Interviewer: The target is a Bacillaceae adenylate cyclase, possibly just one domain: MQEIEIELKNLLTKEEFETCLTHYNQDLANAKKQINHYFETPDFQLKARGAALRIREKNNHYTMTLKEPHKDALLETHANMSEAEARQFIHNQDTFPSLIAEALNRLDINQGALIYGGQLRTERLEFEEDGLLIVLDKSHYHGLTDYELEIEGPSVASVEAKLNQLLSQLAISKKQTPNKIARFYQALQQRNANHN

The starting nanobody, numbered sequentially along its chain, is: QVQLVESGGGLVQAGGSLRLSCAASGFTFRSPSMAWYRQAPGKEREWVAAIGSIPGITRYADSVKGRFTISRDNAKNTVYLQMNSLKPEDTAVYYCNVGVVYPSGSSEDYWGQGTQVTVSA

Structure prediction before any mutation:
């Protein structure tokens, strides 16, 4: 399945995240837990194309997703997987779902060079406001914890307006926010450099 | 058109107090976000405090928590920084920052020219 996703995101300090929880009357205890399993080539071919490949594990469901740039939005190609298929792919990376394989070919990605990079765990709260999806994430990877606000919606204008409104209302600073896979690999590379 | 006028800086002894003001004008949107930053000689500009448009939402850098209080007067579009128990380390030029969200949804940050605060031992 393919879909167009329009989103903006903003990293949060812990205090900013807690302010968001209070503002929306949300309790982190009700968050849904998910695990992202990331894949990349050793020379970062996906990153070079602005793309990302993951298997998301959530509520015993496994979904492979390729994200790639599409005008002012993201094109997401999804493939459902069984637990057995997902675990096999994590172990060996040898058979791609057909839609994912086609999308990787369009991007000139060497599929044989994709390797498993590890996991990022997330506690996620999602809810709708003003026709937009509001997402609050607490994520753990490579010994780090970070917090993120994400807004998804039908147009760049509506998503941007909502983000700017929330930042102003809640005194949250606008932050450059790489996507989760970028933060994951930056942290992994930093951790490896520190162990040398 | 957006104008920020900072005032209230000066020389004060350690342990003393100052109140900074920043009056903002020249925009049609009410209740912008407002913040204070500071820059000491030879250092990068650092965030000090922020106040959101929703009442009661304030934030402080760890170095000033418990000593500084940010507040605003929406009728005057003015933000204040009450600085108590001042330390020599608080010596800096203090800058007002106002984030304006336009009806289009876009936003812009505006900066004042700064007001000097000097804390003597």
């Amino acid at each position: 399945m393919q879909e167009i996703e329009i989103e903006l995101k903003n990293l949060l300090t812990k205090e900013e995240f807690e302010t968001c929880l209070t503002h929306y009357n949300q309790d982190l205890a009700n968050a849904k837990k998910q695990i992202n399993h990331y894949f990349e080539t050793p020379d970062f071919q996906l990153k070079a194309r602005g793309a990302a490949l993951r298997i998301r594990e959530k509520n015993n469901h496994y979904t492979m997703t390729l994200k790639e740039p599409h005008k002012d939005a993201l094109l997401e190609t999804h493939a459902n997987m069984s637990e057995a298929e997902a675990r096999q792919f994590i172990h060996n990376q040898d058979t791609f779902p057909s839609l994912i394989a086609e999308a990787l070919n369009r991007l000139d990605i060497n599929q044989g060079a994709l390797i498993y990079g590890g996991q990022l765990r997330t506690e996620r709260l999602e809810f709708e406001e003003d026709g937009l999806l509001i997402v609050l994430d607490k994520s753990h990877y490579h010994g780090l914890t970070d917090y993120e606000l994400e807004i998804e919606g039908p147009s760049v204008a509506s998503v941007e307006a909502k983000l700017n409104q929330l930042l102003s209302q809640l005194a949250i600073s606008k932050k450059q926010t790489p996507n989760k896979i970028a933060r994951f690999y930056q942290a992994l590379q930093q951790r490896n450099a520190n162990h040398n | 058109q957006v104008q920020l006028v900072e005032s209230g800086g000066g020389l004060v002894q350690a342990g003393g107090s100052l109140r900074l003001s920043c009056a903002a004008s020249g925009f049609t949107f009410r209740s912008p976000s407002m913040a204070w930053y500071r820059q000491a000689p030879g250092k990068e500009r650092e965030w000090v405090a922020a106040i959101g448009s929703i009442p009661g939402i304030t934030r402080y850098a760890d170095s000033v928590k418990g000593r500084f209080t940010i507040s605003r007067d929406n009728a005057k579009n003015t933000v204040y920084l009450q600085m108590n128990s001042l330390k020599p380390e608080d010596t800096a030029v203090y800058y007002c920052n106002v984030g304006v969200v336009y009806p289009s949804g876009s936003s812009e940050d505006y900066w004042g020219q700064g007001t000097q605060v000097t804390v003597s031992a």

Where do they meet?

Designer: On a mostly helical patch. The binder's CDR2 lies along target residues Ser168 to Ala171, where a helix runs into a loop, and reaches across to Glu16 and Thr19. CDR1 meets Ser168, and CDR3 meets Asn164. All structures and binding effects here are computed, and none has been tested experimentally.

Interviewer: Take A50L, G52Q and R59L, in CDR2. What do they replace?

Designer: The binder's Ala50 and Gly52 graze the target around Ala171. Its Arg59 packs against Glu16, Thr19 and Ala171, and hydrogen-bonds to Thr19 and the backbone of Leu170 and Ala171. This mutant scores far below the starting design and has no reliable pose. Leucine cannot make arginine's side-chain hydrogen bonds, and the other substitutions may crowd the interface.

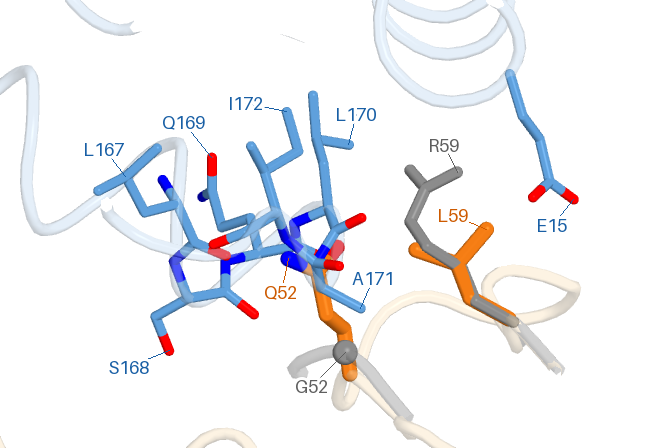
R59L and G52Q on the earlier pose near target Glu15 and Leu167 to Ile172, with old side chains gray, new ones orange and target residues blue. In every panel, a dashed line is a polar contact in that particular model; only those that persist from model to model count as bonds in the text.

Interviewer: What about A50G, I54V and I57T?

Designer: Besides Ala50's slight contact, the binder's Ile54 rests on target Gln169, with a backbone-to-backbone hydrogen bond, and Ile57 rests on Leu170. The set is predicted to weaken binding greatly, and placement becomes uncertain. Each mutation removes carbon, so lost nonpolar packing is plausible.

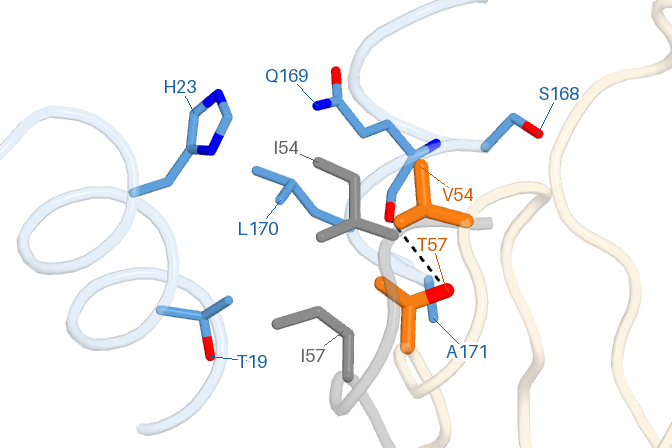
I57T and I54V near target Thr19, His23, Gln169 and Leu170.

Interviewer: And R59K, with V101S and S106H in CDR3?

Designer: Arg59 holds its hydrogen-bond network, while the binder's Val101 packs on target Asn164 and Ser106 brushes it. The calculation strongly disfavors this mutant and finds no dependable pose. Lysine keeps the charge but lacks arginine's branched array of donors, though the CDR3 mutations could also be responsible.

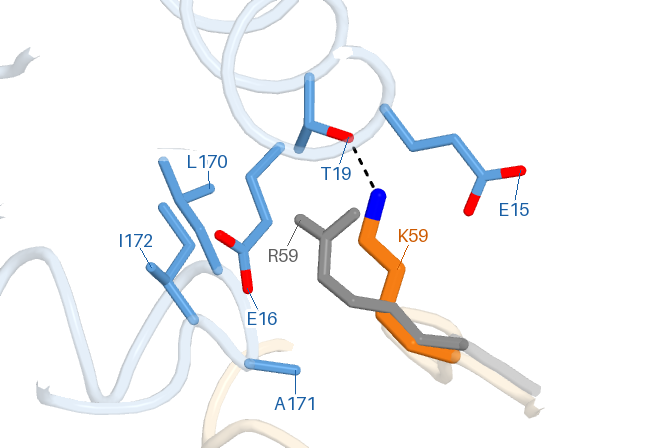
R59K near target Glu15, Glu16, Thr19 and Ala171.

Interviewer: Suppose only CDR3 changes, with V101N and G105F.

Designer: Both original residues engage target Asn164, Val101 by packing and Gly105 through a backbone hydrogen bond. Predicted binding diminishes sharply, with no convincing pose. Glycine may permit a loop shape that phenylalanine resists.

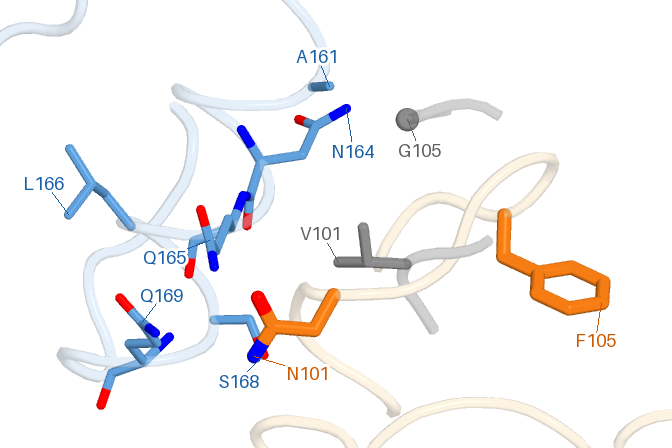
V101N and G105F on the earlier pose near target Ala161, Asn164 and Ser168.

Interviewer: How about R30S, I54L and S107A?

Designer: Arg30, in CDR1, has no lasting contact. Ile54 sits against target Gln169, and CDR3's Ser107 against Asn164. Together these mutations are predicted to strengthen binding, so this becomes the incumbent. Ser30 stays free, and Leu54 and Ala107 keep their predecessors' partners. The pose shifts, with Arg59 now forming a salt bridge to target Glu15. A subtly better fit is possible, but no single mutation can take credit.

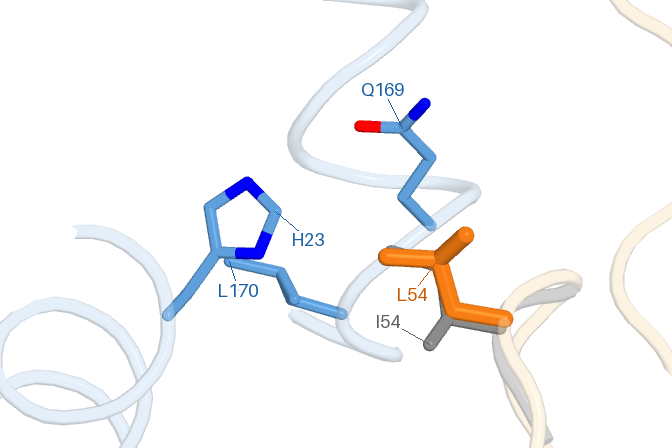
I54L near target His23, Gln169 and Leu170.

Interviewer: On that background, what do G52L, I57Q and V101I do?

Designer: Gly52 skims target Ser168, Gln169 and Ala171, Ile57 covers Leu170, and Val101 meets Asn164. The mutant scores far below the incumbent and cannot be placed reliably. Leucine may not fit where glycine sat, and glutamine offers Leu170 a more polar partner.

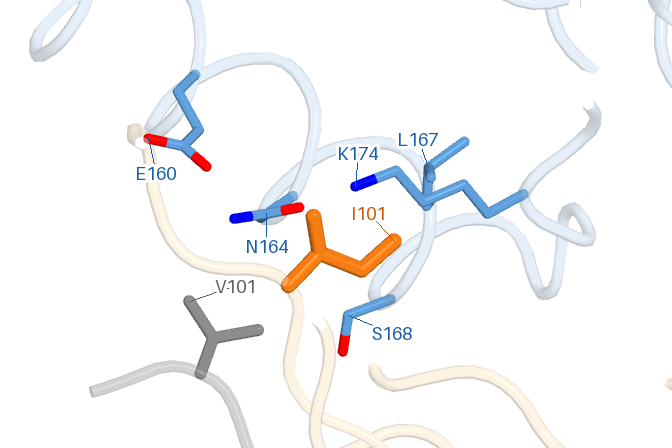
V101I on the earlier pose near target Asn164, Leu167 and Ser168.

Interviewer: Consider S53Q, L54Q and R59S.

Designer: The binder's Ser53 and Leu54 bond backbone to backbone with target Ser168 and Gln169, and Arg59 bridges to Glu15. These mutations are predicted to be very harmful, leaving the pose unresolved. Serine probably cannot reach arginine's partners, and has no charge to offer the glutamate.

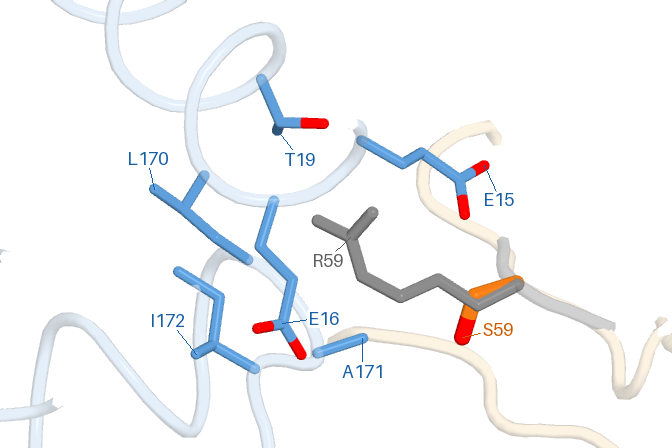
R59S on the earlier pose near target Glu15, Glu16 and Thr19.

Interviewer: What happens with L54V and G105Y?

Designer: Leu54 lies against target Gln169, and Gly105's backbone bonds to Asn164. The pair is heavily disfavored by the calculation, with no trustworthy pose. Both mutations echo earlier setbacks, valine at 54 and a ring at 105, so either could be at fault.

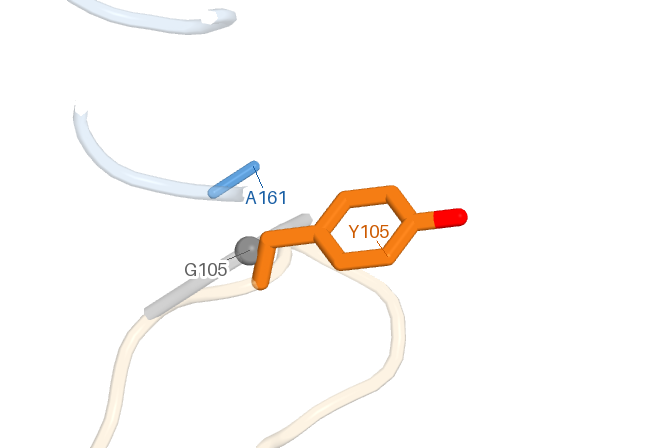
G105Y near target Ala161.

Interviewer: And P32N with I51T?

Designer: CDR1's Pro32 only brushes target Ser168, as CDR2's Ile51 does Ala171. The pair is predicted to be harmless but no real help, so the incumbent stays. Both contacts remain slight. The pose shifts and the binder's Ser31 and Ser33 gain backbone hydrogen bonds to Ser168, apparently without net benefit.

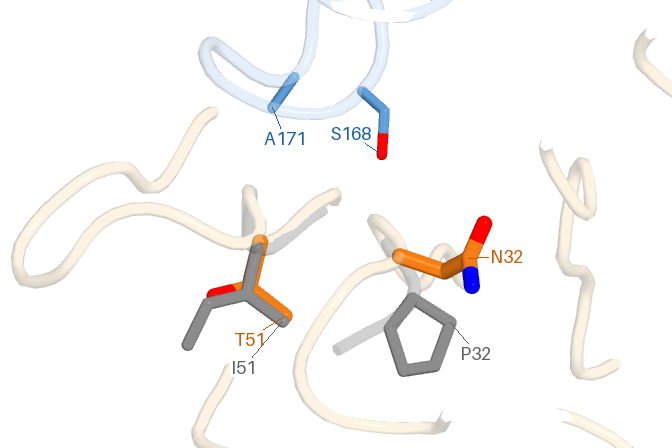
I51T and P32N near target Ser168 and Ala171.

Interviewer: What of S53E, I57P and R59H?

Designer: Ser53 bonds to target Ser168, Ile57 packs on Leu170, and Arg59 spans Glu15 to Ala171. A steep weakening of binding is predicted, and no clear pose emerges. Histidine is shorter than arginine and mostly neutral, while proline may distort CDR2.

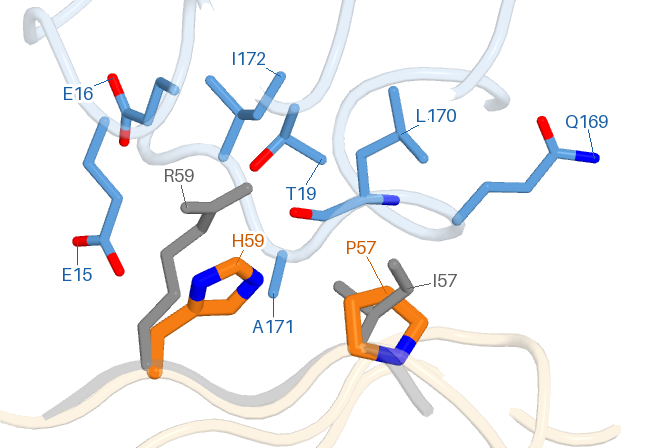
R59H and I57P on the earlier pose near target Glu15, Thr19 and Leu170.

Interviewer: How do S33Q, V101L and S106N fare?

Designer: The binder's Ser33 packs against target Ser168, while Val101 and, faintly, Ser106 touch Asn164. This mutant scores below the incumbent. Yet Gln33 hydrogen-bonds to Ser168 and the backbone of Leu167 and Ile172, and also packs on Ala171. Leu101 keeps Asn164, and Asn106 grazes it and Glu160. The contacts don't explain the loss, and extra hydrogen bonds evidently guarantee nothing.

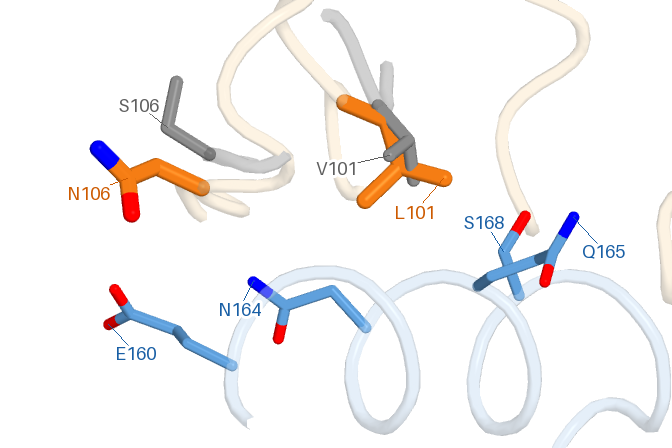
V101L and S106N near target Glu160 and Asn164.

Interviewer: Take S33G, R59Y and S106F.

Designer: Ser33 rests on target Ser168, Arg59 pairs with Glu15, and Ser106 skims Asn164. The calculation comes out strongly against them and settles on no pose. Tyrosine can donate a hydrogen bond, but probably cannot replace arginine's charge and network.

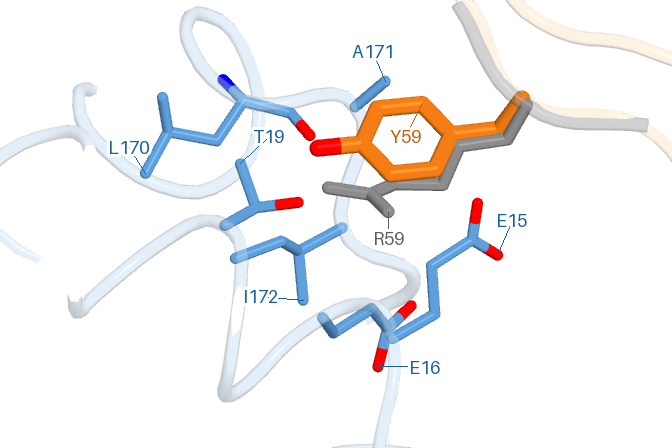
R59Y on the earlier pose near target Glu15, Thr19 and Ala171.

Interviewer: What about L54Y and S106R?

Designer: Leu54 packs on target Gln169, and Ser106 hardly meets Asn164. They are predicted to diminish binding severely, with the binder's position left in doubt. Both add bulk, which might disturb the neighboring backbone bonds.

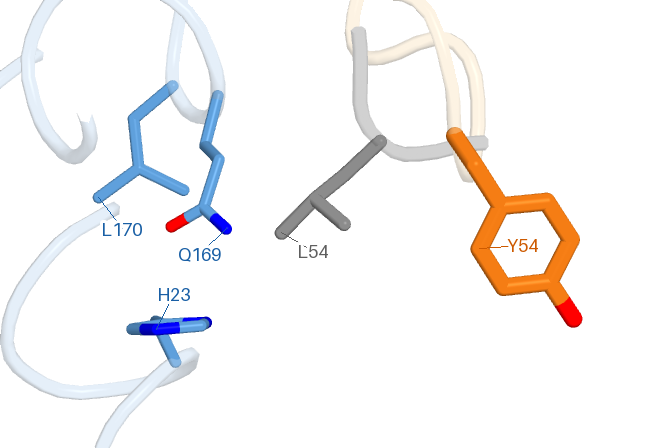
L54Y on the earlier pose near target His23, Gln169 and Leu170.

Interviewer: And S33Q, L54H and G105F together?

Designer: The originals contact target Ser168, Gln169 and Asn164, respectively. The mutant scores far below the incumbent, without a credible pose. Gln33 was compatible with a pose earlier, so suspicion leans toward the rings at 54 and 105.

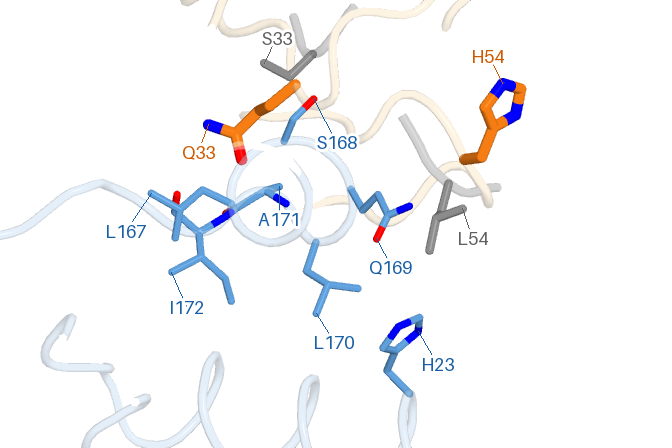
S33Q and L54H on the earlier pose near target His23 and Leu167 to Ile172.

Interviewer: Suppose L54I restores the starting residue, alongside S106G and E108K.

Designer: Leu54 holds target Gln169, Ser106 brushes Asn164, and CDR3's Glu108 has no persistent partner. The combination is predicted to be very harmful. The pose moves: Ile54 loses steady contact, Lys108 finds none, and Gly106 grazes another patch, target Tyr141 and Leu144 to Asp146. Since isoleucine suited the starting pose, the added flexibility or charge reversal in CDR3 seems the likelier cause.

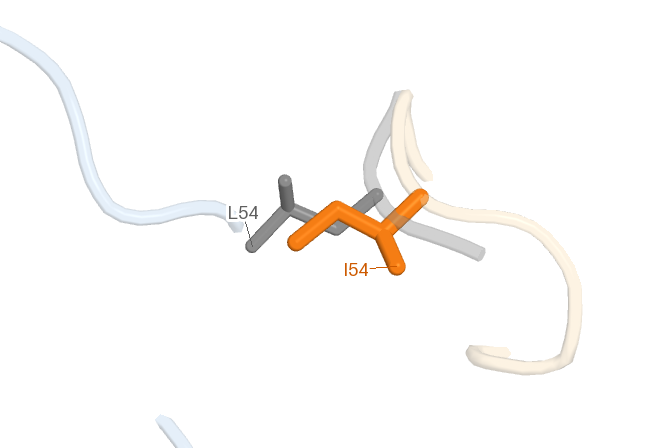
L54I, with the old binder laid onto the new pose and no target residue close enough to draw.

Interviewer: How about A50I, I57L and V101S?

Designer: Ala50 lightly touches target Ala171, Ile57 packs on Leu170, and Val101 on Asn164. Predicted binding weakens drastically, and the pose is unreliable. Position 50 may lack room, or serine may pack poorly at 101. The conservative I57L cannot be judged separately.

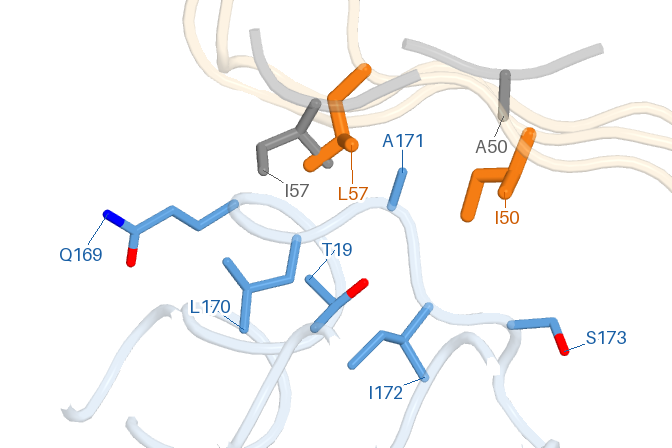
I57L and A50I near target Thr19, Leu170 and Ala171.

Interviewer: And G52L, S53Q and V101N?

Designer: Gly52 and Ser53 lie by target Ser168, and Val101 against Asn164. This set is strongly disfavored by the calculation, which yields no firm placement. Larger side chains could push CDR2's backbone away from its bonding partners.

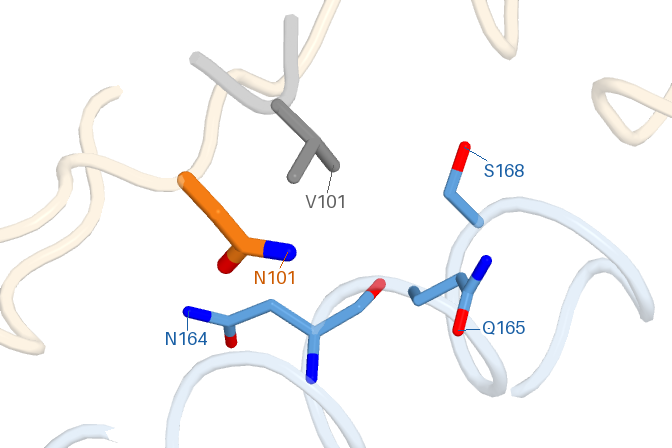
V101N on the earlier pose near target Asn164, Gln165 and Ser168.

Interviewer: What do I51S and G99F do?

Designer: Ile51 makes glancing contact with target Ala171, and CDR3's Gly99 has no stable contact. The pair is predicted to boost binding and becomes the incumbent. Phe99 packs against target Asn164, Leu167 and Ser168, while Ser51 stays marginal. As the pose shifts, Ser33 regains its backbone bond to Ser168 and Arg59 packs on Glu15, although the binder's Asp62 comes near that like charge. The ring plausibly fills empty space against the helix, but its effect isn't isolated.

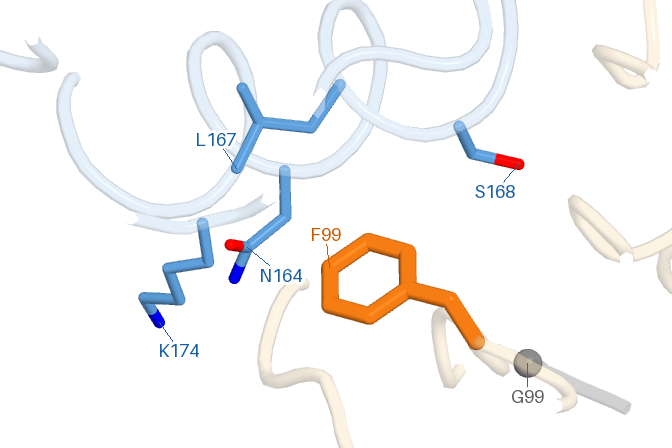
G99F near target Asn164, Leu167, Ser168 and Lys174.

Interviewer: Which design is best overall?

Designer: That one, carrying R30S, I51S, I54L, G99F and S107A. It scores far above the start, with a confidently modeled interface: QVQLVESGGGLVQAGGSLRLSCAASGFTFSSPSMAWYRQAPGKEREWVAASGSLPGITRYADSVKGRFTISRDNAKNTVYLQMNSLKPEDTAVYYCNVFVVYPSGSAEDYWGQGTQVTVSA

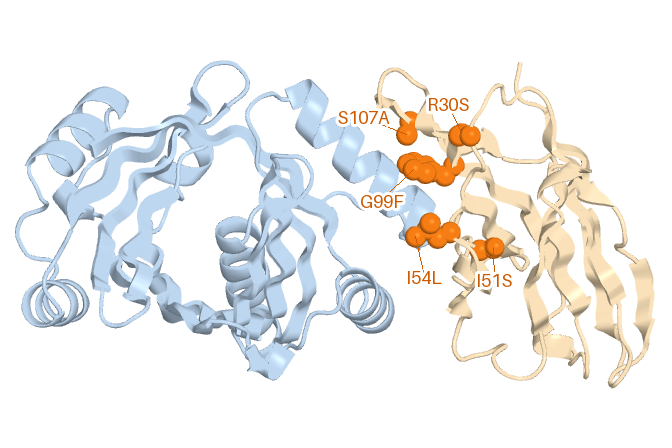
The final complex, with the target pale blue, the binder pale orange and side chains differing from the start as orange spheres.

Interviewer: So what does this target want from a binder?

Designer: The predictions favor a CDR2 whose backbone at 53 and 54 pairs with target Ser168 and Gln169, with small residues at 50, 52 and 53, leucine at 54, and isoleucine at 57 covering Leu170. They favor arginine at 59, bonding to Thr19 and the backbone of Leu170 and Ala171, and framework Lys65 forms a salt bridge with Glu15. Against the helix around Asn164 and Ser168, they favor the binder's Ser33, Phe99, Val101, Gly105 and Ala107.

They argue against replacing Arg59, enlarging Gly52 or Ser53, putting rings at 54 or 105, and making 101 polar. Those mutations always came with others, so each warning is an inference.